Target, Mini-ribonuclease 3 from Lachnospiraceae: MAASLNDYFNEQFGIKEQDIRTFSPLTLAYIGDAIFDVIVRSILVNKGNTAVNKLHSRASSIVKAQTQSLIIRTIMDDLTDEEKEIYRRGRNSKPHTKAKNASTIEYLDATGFEAVMGFLYLKGDMDRVCEIVRLAIEKADLDILK

Starting design, a 64-residue minibinder: DPAEEAREFFDDVEILREIGAEVQRMKAAGLEGTPEYQELYIEYYLRSRFIVRQFPDLVAEYLQ

Predicted complex (target, then binder):
């Protein structure tokens, strides 16, 4: 299929494509957060087996930092060298504070994962985005398809 | 463990408040246009999203 969703938006709104290699890792994570969230919500809604009053809690359990940390640690060996580099840049963004608690580690892992998702989305590689989500569901045993 | 969850929540809220204070300080200093401000603001945003997602009951109780 020719155009990616990102390309479609750029065409629809008259936006000139930028070199994604110039985006900061936090910018990549910013949009990756939204992309992963949309994919998760789309799966839950289209499966049709989640009561409307449980959609938010079920989606939140999958997109929260603890779960994203589990995902990225579980699928690390499935990432390409380029994806690993993007993950490292996102994970190695300097937090303002140097807290050592488990939540900070999960934040850094999640930020790295979201940077990979954002990178692939902006690159237009939606097949790879979905492949990563499929790997996450299978290897991290996410409760999203049943 | 509920006590451990609460400790993690309050630690994360403390980190978020420190970042928020720095965002406000940079804004007051006229630095909103700098890349440093933008990156700090995005960090604030991402951390706040993760707190809300990870601790929904505690957010509802303490951050109404």
């Amino acid at each position: 299929m020719a155009a990616s969703l990102n390309d479609y938006f750029n065409e629809q709104f008259g936006i000139k494509e930028q070199d994604i290699r110039t985006f900061s890792p936090l910018t990549l994570a910013y949009i990756g957060d939204a992309i992963f969230d949309v994919i998760v919500r789309s799966i839950l809604v289209n499966k049709g087996n989640t009561a409307v009053n449980k959609l938010h809690s079920r989606a939140s359990s999958i997109v929260k930092a603890q779960t994203q940390s589990l995902i990225i640690r579980t699928i690390m060996d499935d990432l390409t060298d380029e994806e690993k580099e993007i993950y490292r840049r996102g994970r190695n963004s300097k937090p303002h504070t140097k807290a050592k608690n488990a939540s900070t580690i999960e934040y850094l892992d999640a930020t790295g994962f979201e940077a990979v998702m954002g990178f692939l989305y902006l690159k237009g590689d939606m097949d790879r985005v979905c492949e990563i989500v499929r790997l996450a569901i299978e290897k991290a045993d996410l409760d999203i398809l049943k | 463990d509920p006590a451990e969850e609460a400790r993690e929540f309050f630690d994360d809220v403390e980190i978020l408040r420190e970042i928020g204070a720095e965002v406000q300080r940079m804004k007051a200093a006229g630095l909103e246009g700098t890349p440093e401000y933008q990156e700090l603001y995005i960090e604030y945003y991402l951390r706040s999203r993760f707190i809300v997602r990870q601790f929904p009951d505690l957010v509802a109780e303490y951050l109404q």

The site combines helical surfaces with a loop around target Pro95 and His96. The binder's second helix lies across target Leu26, Tyr30, Ala65 and Tyr107, and its Arg49 and Arg53 form salt bridges with target Asp33 and Asp37. The first helix reaches target His96 and Ser103. All structures and effects on binding here come from computation, not experiment. Each step edits the incumbent, the best design so far, and only improvements carry forward.

## Step 1: I42Q

Binder Ile42 rests against target Leu26. The predicted effect of I42Q on binding, judged against the incumbent, is a reduction. The variant has no reliable placement on the target; a polar amide probably makes a poor partner for leucine.

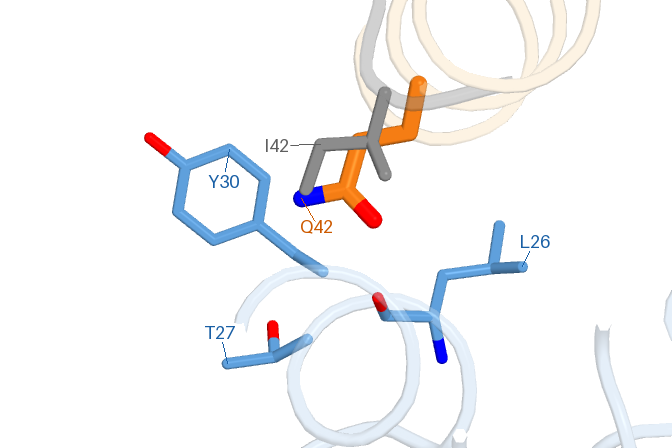
I42Q near target Leu26, Thr27 and Tyr30, with the old side chain gray, the new one orange and target residues blue. These views use one predicted model apiece and draw its polar contacts as dashes; the description keeps to bonds found in a majority of the models.

## Step 2: E8S

Binder Glu8 grazes target Ala102 and Ser103. The E8S variant is predicted to bind about as tightly as the incumbent. Serine holds no steady contact, but there was apparently little to lose.

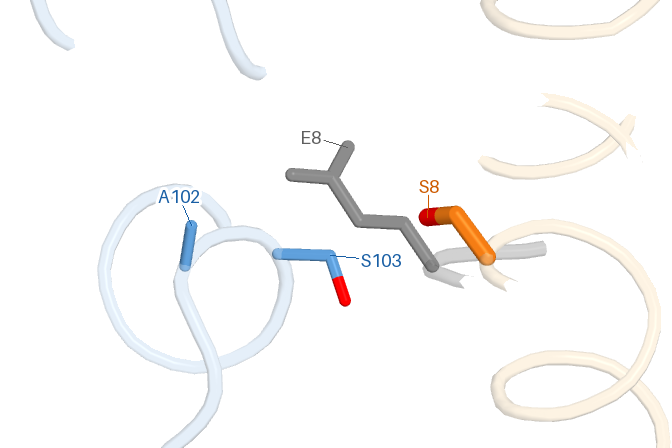
E8S beside target Ala102 and Ser103.

## Step 3: E43R

Binder Glu43 lies against target Pro95 and hydrogen-bonds to the His96 backbone. The model says E43R weakens the interface. The bound arrangement becomes uncertain, perhaps because a long, positive side chain is unwelcome near target Lys94.

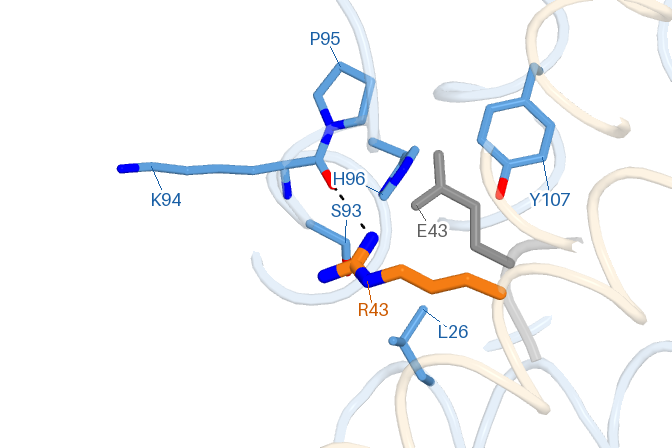
E43R near target Lys94, Pro95 and His96.

## Step 4: Y45H and F50V

Binder Tyr45 contacts target Tyr30, while binder Phe50 sits among target Ala65, Tyr107, Ala110 and Glu114. The computed effect of Y45H with F50V is reduced binding, and no dependable pose emerges. Both edits shrink aromatic side chains and may cost packing, but their shares cannot be separated.

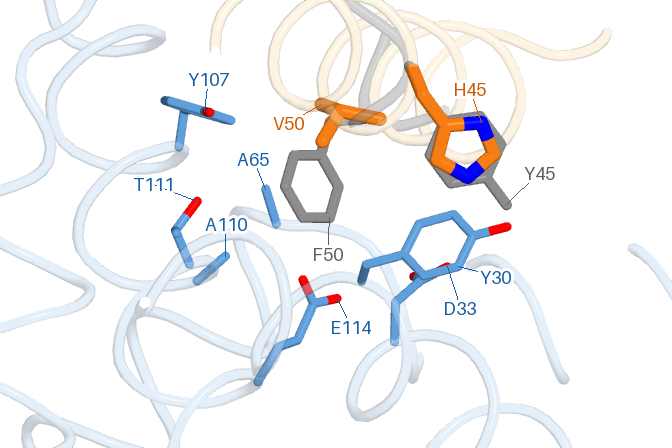
Y45H and F50V with target Tyr30, Ala65, Tyr107 and Glu114.

## Step 5: L46Y

Binder Leu46 lightly touches target Leu26, Ala29, Tyr30, Asp33, Tyr107 and Glu114. In the model, the L46Y variant may well bind less tightly than the incumbent. Its contacts are unresolved, but such an enclosed position may lack room for tyrosine.

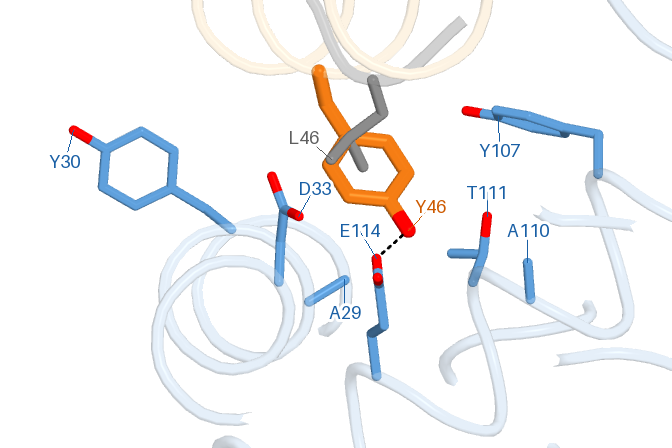
L46Y among target Ala29, Tyr30, Asp33 and Tyr107.

## Step 6: Q54Y

Binder Gln54 hydrogen-bonds to target Glu106. The model says Q54Y weakens the interface, and it cannot place the variant with confidence. A rigid ring may fail to reproduce the flexible amide's bonding geometry.

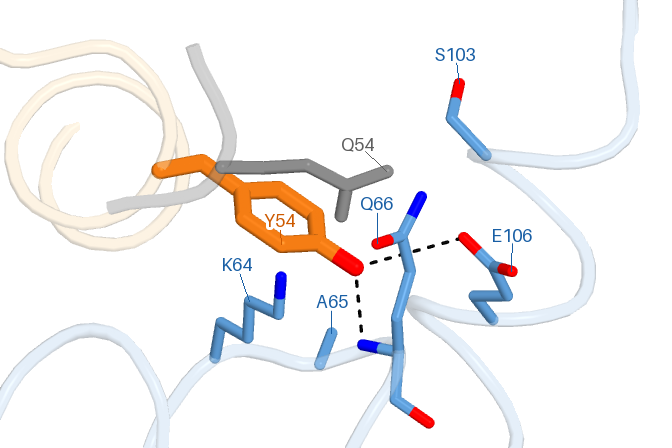
Q54Y near target Lys64, Gln66 and Glu106.

## Step 7: E8P

E8P replaces the binder glutamate that skims target Ala102 and Ser103. Its predicted effect on binding is neutral. Proline just brushes target Ser103; elsewhere, binder Ile42 gains packing with target Tyr30 and binder Gln54 bonds to target Gln66. As with serine, this side chain seems to matter little here.

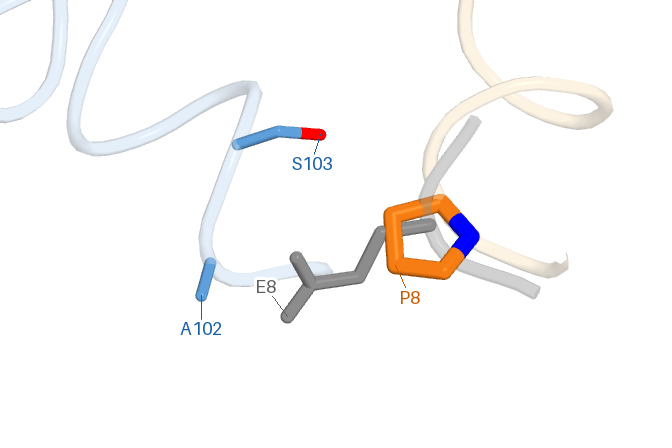
E8P beside target Ala102 and Ser103.

## Step 8: F50P

F50P removes the binder ring nestled against target Ala65, Tyr107, Ala110 and Glu114. The variant is expected to bind less tightly than the incumbent. No trustworthy complex results; proline likely sacrifices packing and distorts the second helix.

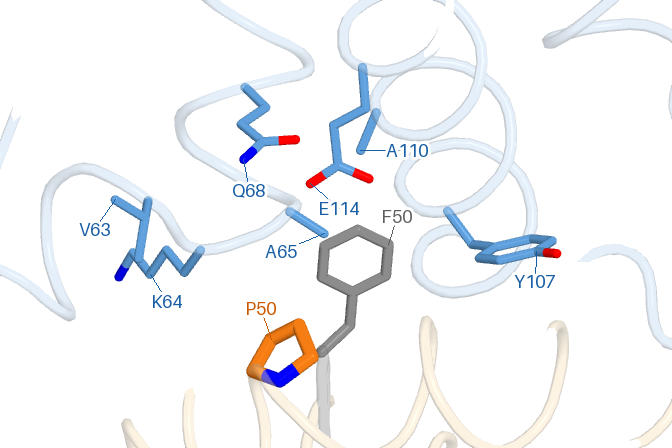
F50P with target Ala65, Tyr107, Ala110 and Glu114.

## Step 9: L46F

L46F changes the binder leucine loosely surrounded by target Ala29, Asp33, Tyr107 and their neighbors. The model says the interface weakens, leaving the pose in doubt. Since phenylalanine lacks tyrosine's hydroxyl and also loses, ring bulk is the likelier problem.

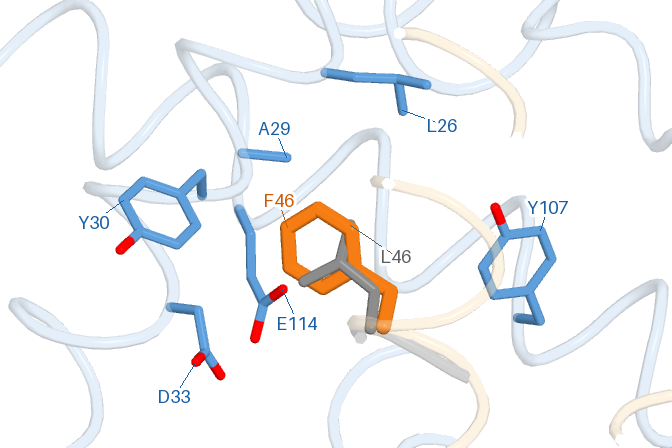
L46F among target Leu26, Ala29, Asp33 and Tyr107.

## Step 10: R53F

Binder Arg53 pairs with target Asp33 and Asp37 and leans on Val63 and Lys64. The computed effect of R53F is neutral. Phenylalanine gives up the salt bridges but lies against target Ser60, Val63 and Lys64, so packing may offset the lost charge pairing.

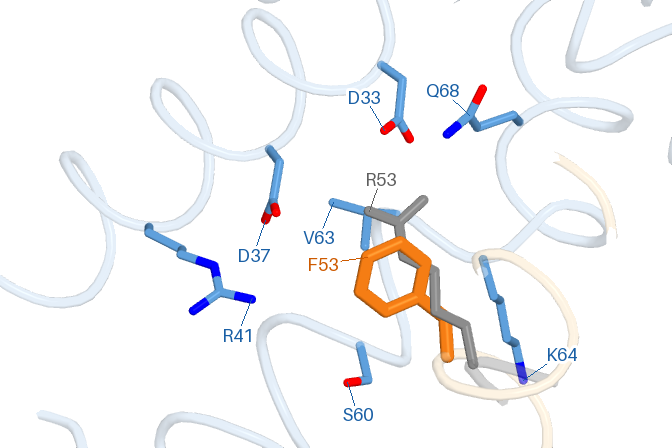
R53F with target Asp33, Asp37, Ser60, Val63 and Lys64.

## Step 11: E43D

E43D shortens the binder side chain that reaches target Pro95 and the His96 backbone. By prediction, the variant may well bind as tightly as the incumbent. Aspartate packs and forms a salt bridge with target Lys94 and hydrogen-bonds to Tyr107, while binder Leu46 settles against target Ala29. The exchange looks roughly even.

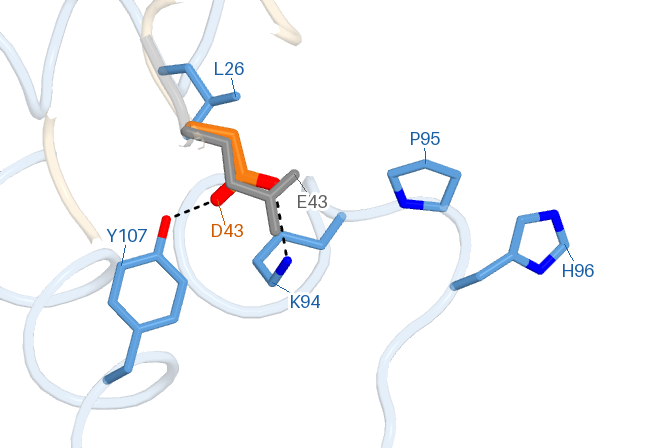
E43D near target Lys94, Pro95, His96 and Tyr107.

## Step 12: F50H

F50H puts a polar ring where binder Phe50 meets target Ala65, Tyr107, Ala110 and Glu114. The model says it strengthens the interface, and the variant becomes the incumbent. Histidine stays against target Ala65 and hydrogen-bonds to its backbone and to Glu114. Binder Glu43 and Leu46 gain packing with target Tyr107, as does binder Gln54 with target Lys64. A ring that also bonds plausibly suits this partly polar pocket, at least in this background.

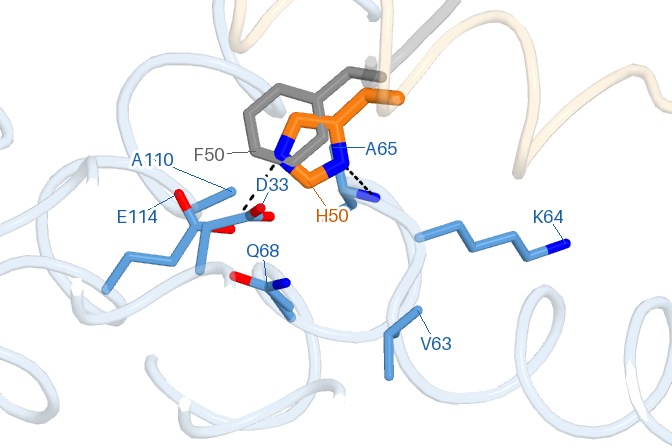
F50H with target Lys64, Ala65 and Glu114.

## Step 13: V52I

Binder Val52 makes only glancing contact with target His56. The predicted effect of V52I, judged against the new incumbent, is neutral. Isoleucine finds no lasting partner, suggesting a peripheral position.

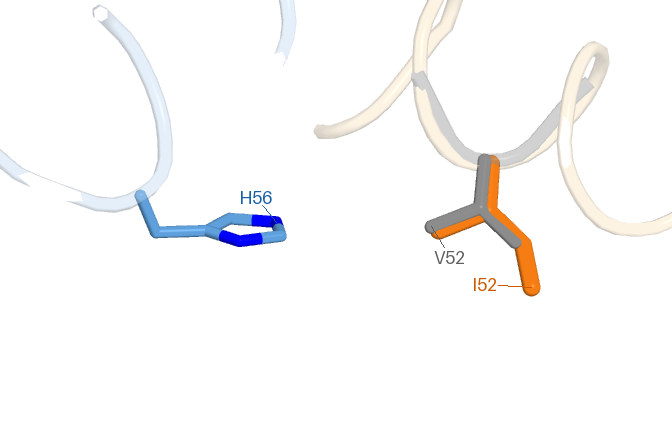
V52I near target His56.

## Step 14: D11E and R47F

Binder Asp11 scarcely reaches target Asn101, and binder Arg47 lies on target Tyr107. With D11E and R47F together, the variant is predicted to bind more tightly than the incumbent, so both carry forward.

Binder Glu11 hydrogen-bonds to target Asn101, and binder Phe47 fits against target Thr97, Thr104 and Tyr107. Binder Glu8 gains packing with target Asn101 and Ser103, and binder Ile15 with target Lys100, while binder Glu22, Glu43 and Arg49 lose it with target His96, Tyr107 and Asp33, respectively. Longer reach and broader nonpolar contact could both help, but neither edit is tested alone.

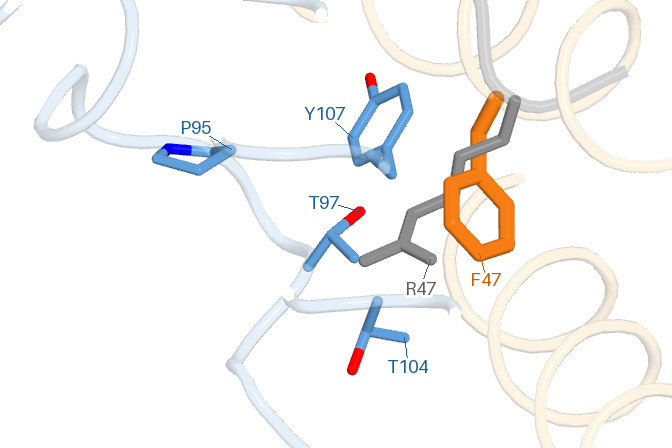
R47F with target Pro95, Thr97, Thr104 and Tyr107.

## Step 15: D12N

Binder Asp12 now hydrogen-bonds to target Asn101 and Ser103. The model says D12N weakens the interface. Asparagine only grazes those residues and target Thr104, although binder Gln54 gains a bond to target Ser103. The charged carboxylate is probably the better acceptor for this cluster of donors.

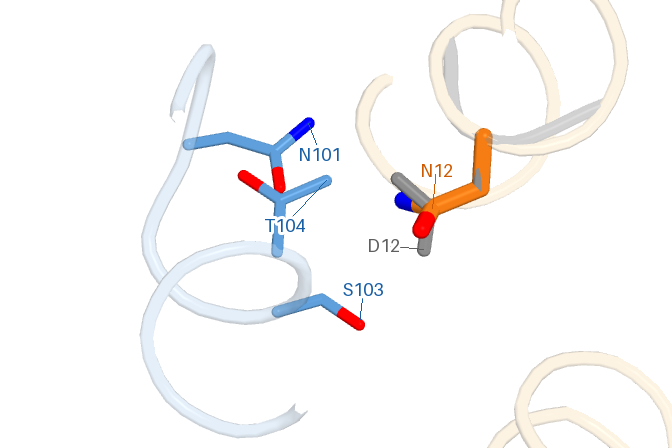
D12N beside target Asn101, Ser103 and Thr104.

## Step 16: E43M

Binder Glu43 now packs against target Pro95 and His96 and hydrogen-bonds to His96 and Thr97. The predicted effect of E43M is an improvement, making this variant the incumbent.

Methionine lies across target Leu26, Lys94 and Pro95. Binder Asp12 and Glu18 gain bonds to target Thr104 and Thr97, respectively, and binder Ile15 trades target Lys100 for Pro95. Binder Ile19 and Leu40 lose their packing with target His96. A flexible, uncharged chain may match the carbon-rich surface better than the charged ones tried here.

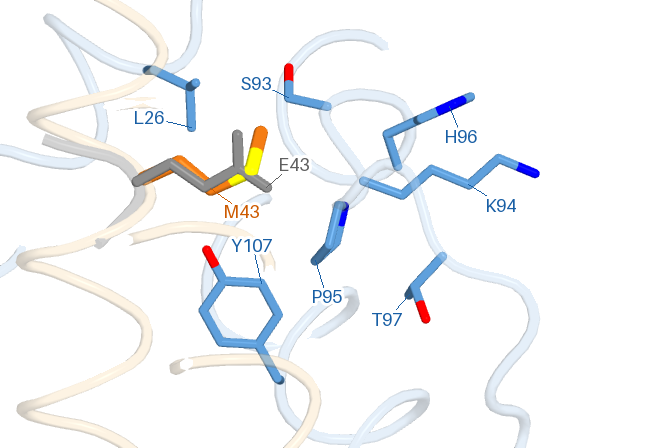
E43M with target Leu26, Lys94, Pro95 and His96.

## Step 17: Y45F

Binder Tyr45 rests on target Tyr30. As modelled, the Y45F variant may well bind as tightly as the incumbent. Phenylalanine keeps the contact, so the hydroxyl appears dispensable.

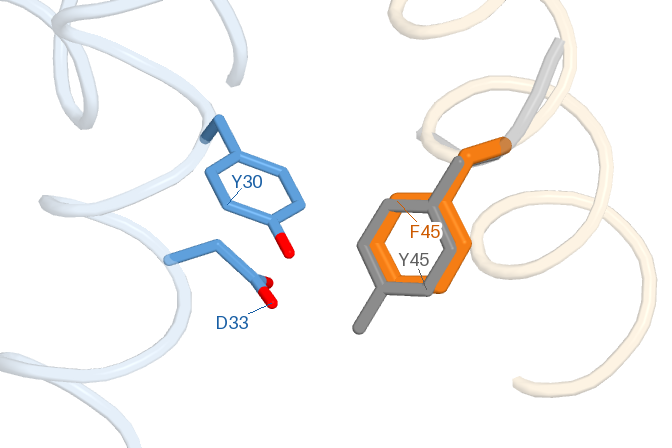
Y45F beside target Tyr30 and Asp33.

## Step 18: E11R and E39K

Binder Glu11 bonds to target Asn101, and binder Glu39 sits against target Ser24. The model says E11R with E39K weakens the interface. Arginine touches target Asn101 without the hydrogen bond, and lysine merely brushes target Ser24 and Leu26. Either charge reversal, or both, could be responsible.

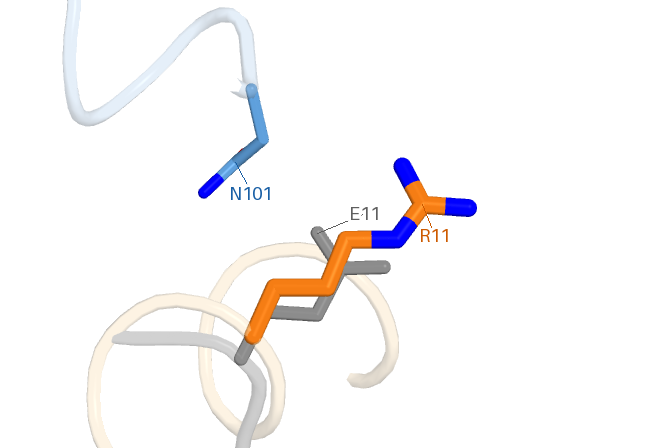
E11R beside target Asn101.

## Step 19: H50F

Binder His50 now contacts target Ala65, Ser103 and Tyr107, with a hydrogen bond to Ser103. The computed effect of the reversion H50F is neutral, so histidine stays. Phenylalanine keeps the packing without the bond. Binder Phe47 gains contact with target Thr104, but binder Asp12 loses its bond there, and binder Ile15 and Glu18 lose their contacts with target Thr97. Histidine's earlier advantage seems to depend on the surrounding residues.

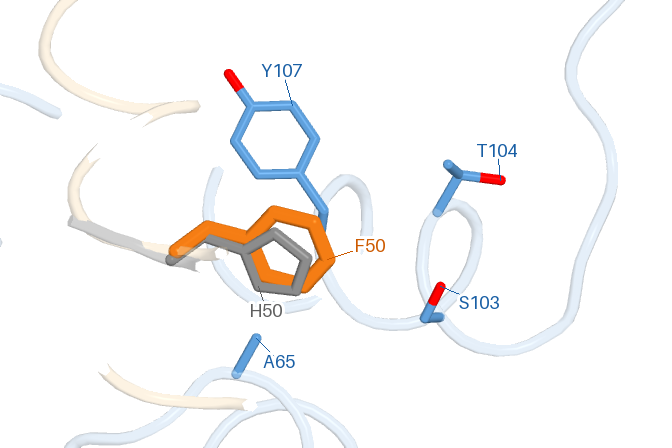
H50F with target Ala65, Ser103, Thr104 and Tyr107.

## The final incumbent

The best design comes from step 16 and carries D11E, E43M, R47F and F50H. It ranks far above the start, with a confidently predicted interface.

Final sequence: DPAEEAREFFEDVEILREIGAEVQRMKAAGLEGTPEYQELYIMYYLFSRHIVRQFPDLVAEYLQ

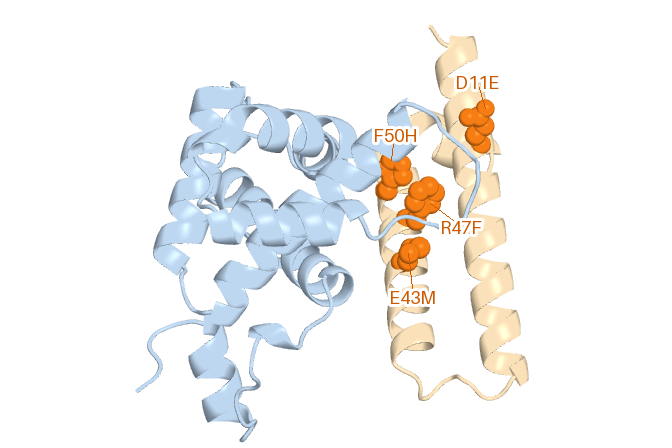
The final complex, with the target pale blue, the binder pale orange and side chains that differ from the start as orange spheres.

## What this target wants

On the binder's second helix, the predictions favor nonpolar packing: Ile42 and Met43 at target Leu26 and the nearby loop, an aromatic ring at 45 against target Tyr30, and leucine in the close quarters at 46. Position 50 takes histidine or phenylalanine against target Ala65. Binder Phe47, against target Pro95 and Tyr107, is favored jointly with binder Glu11.

Polar contacts flank this core. The first helix's acidic Glu11 and Asp12 bond to the target's Asn101 to Thr104 stretch, and binder Gln54 bonds to target Gln66 and Glu106. Binder Arg49 and Arg53 pair with target Asp33 and Asp37, although 49 is untested and 53 tolerates phenylalanine. Binder positions 8 and 52 accept the edits tried.

In the binder, the predictions disfavor glutamine at 42, arginine at 43, aromatic rings at 46, proline at 50, tyrosine at 54 and asparagine at 12, along with the pairs Y45H with F50V and E11R with E39K.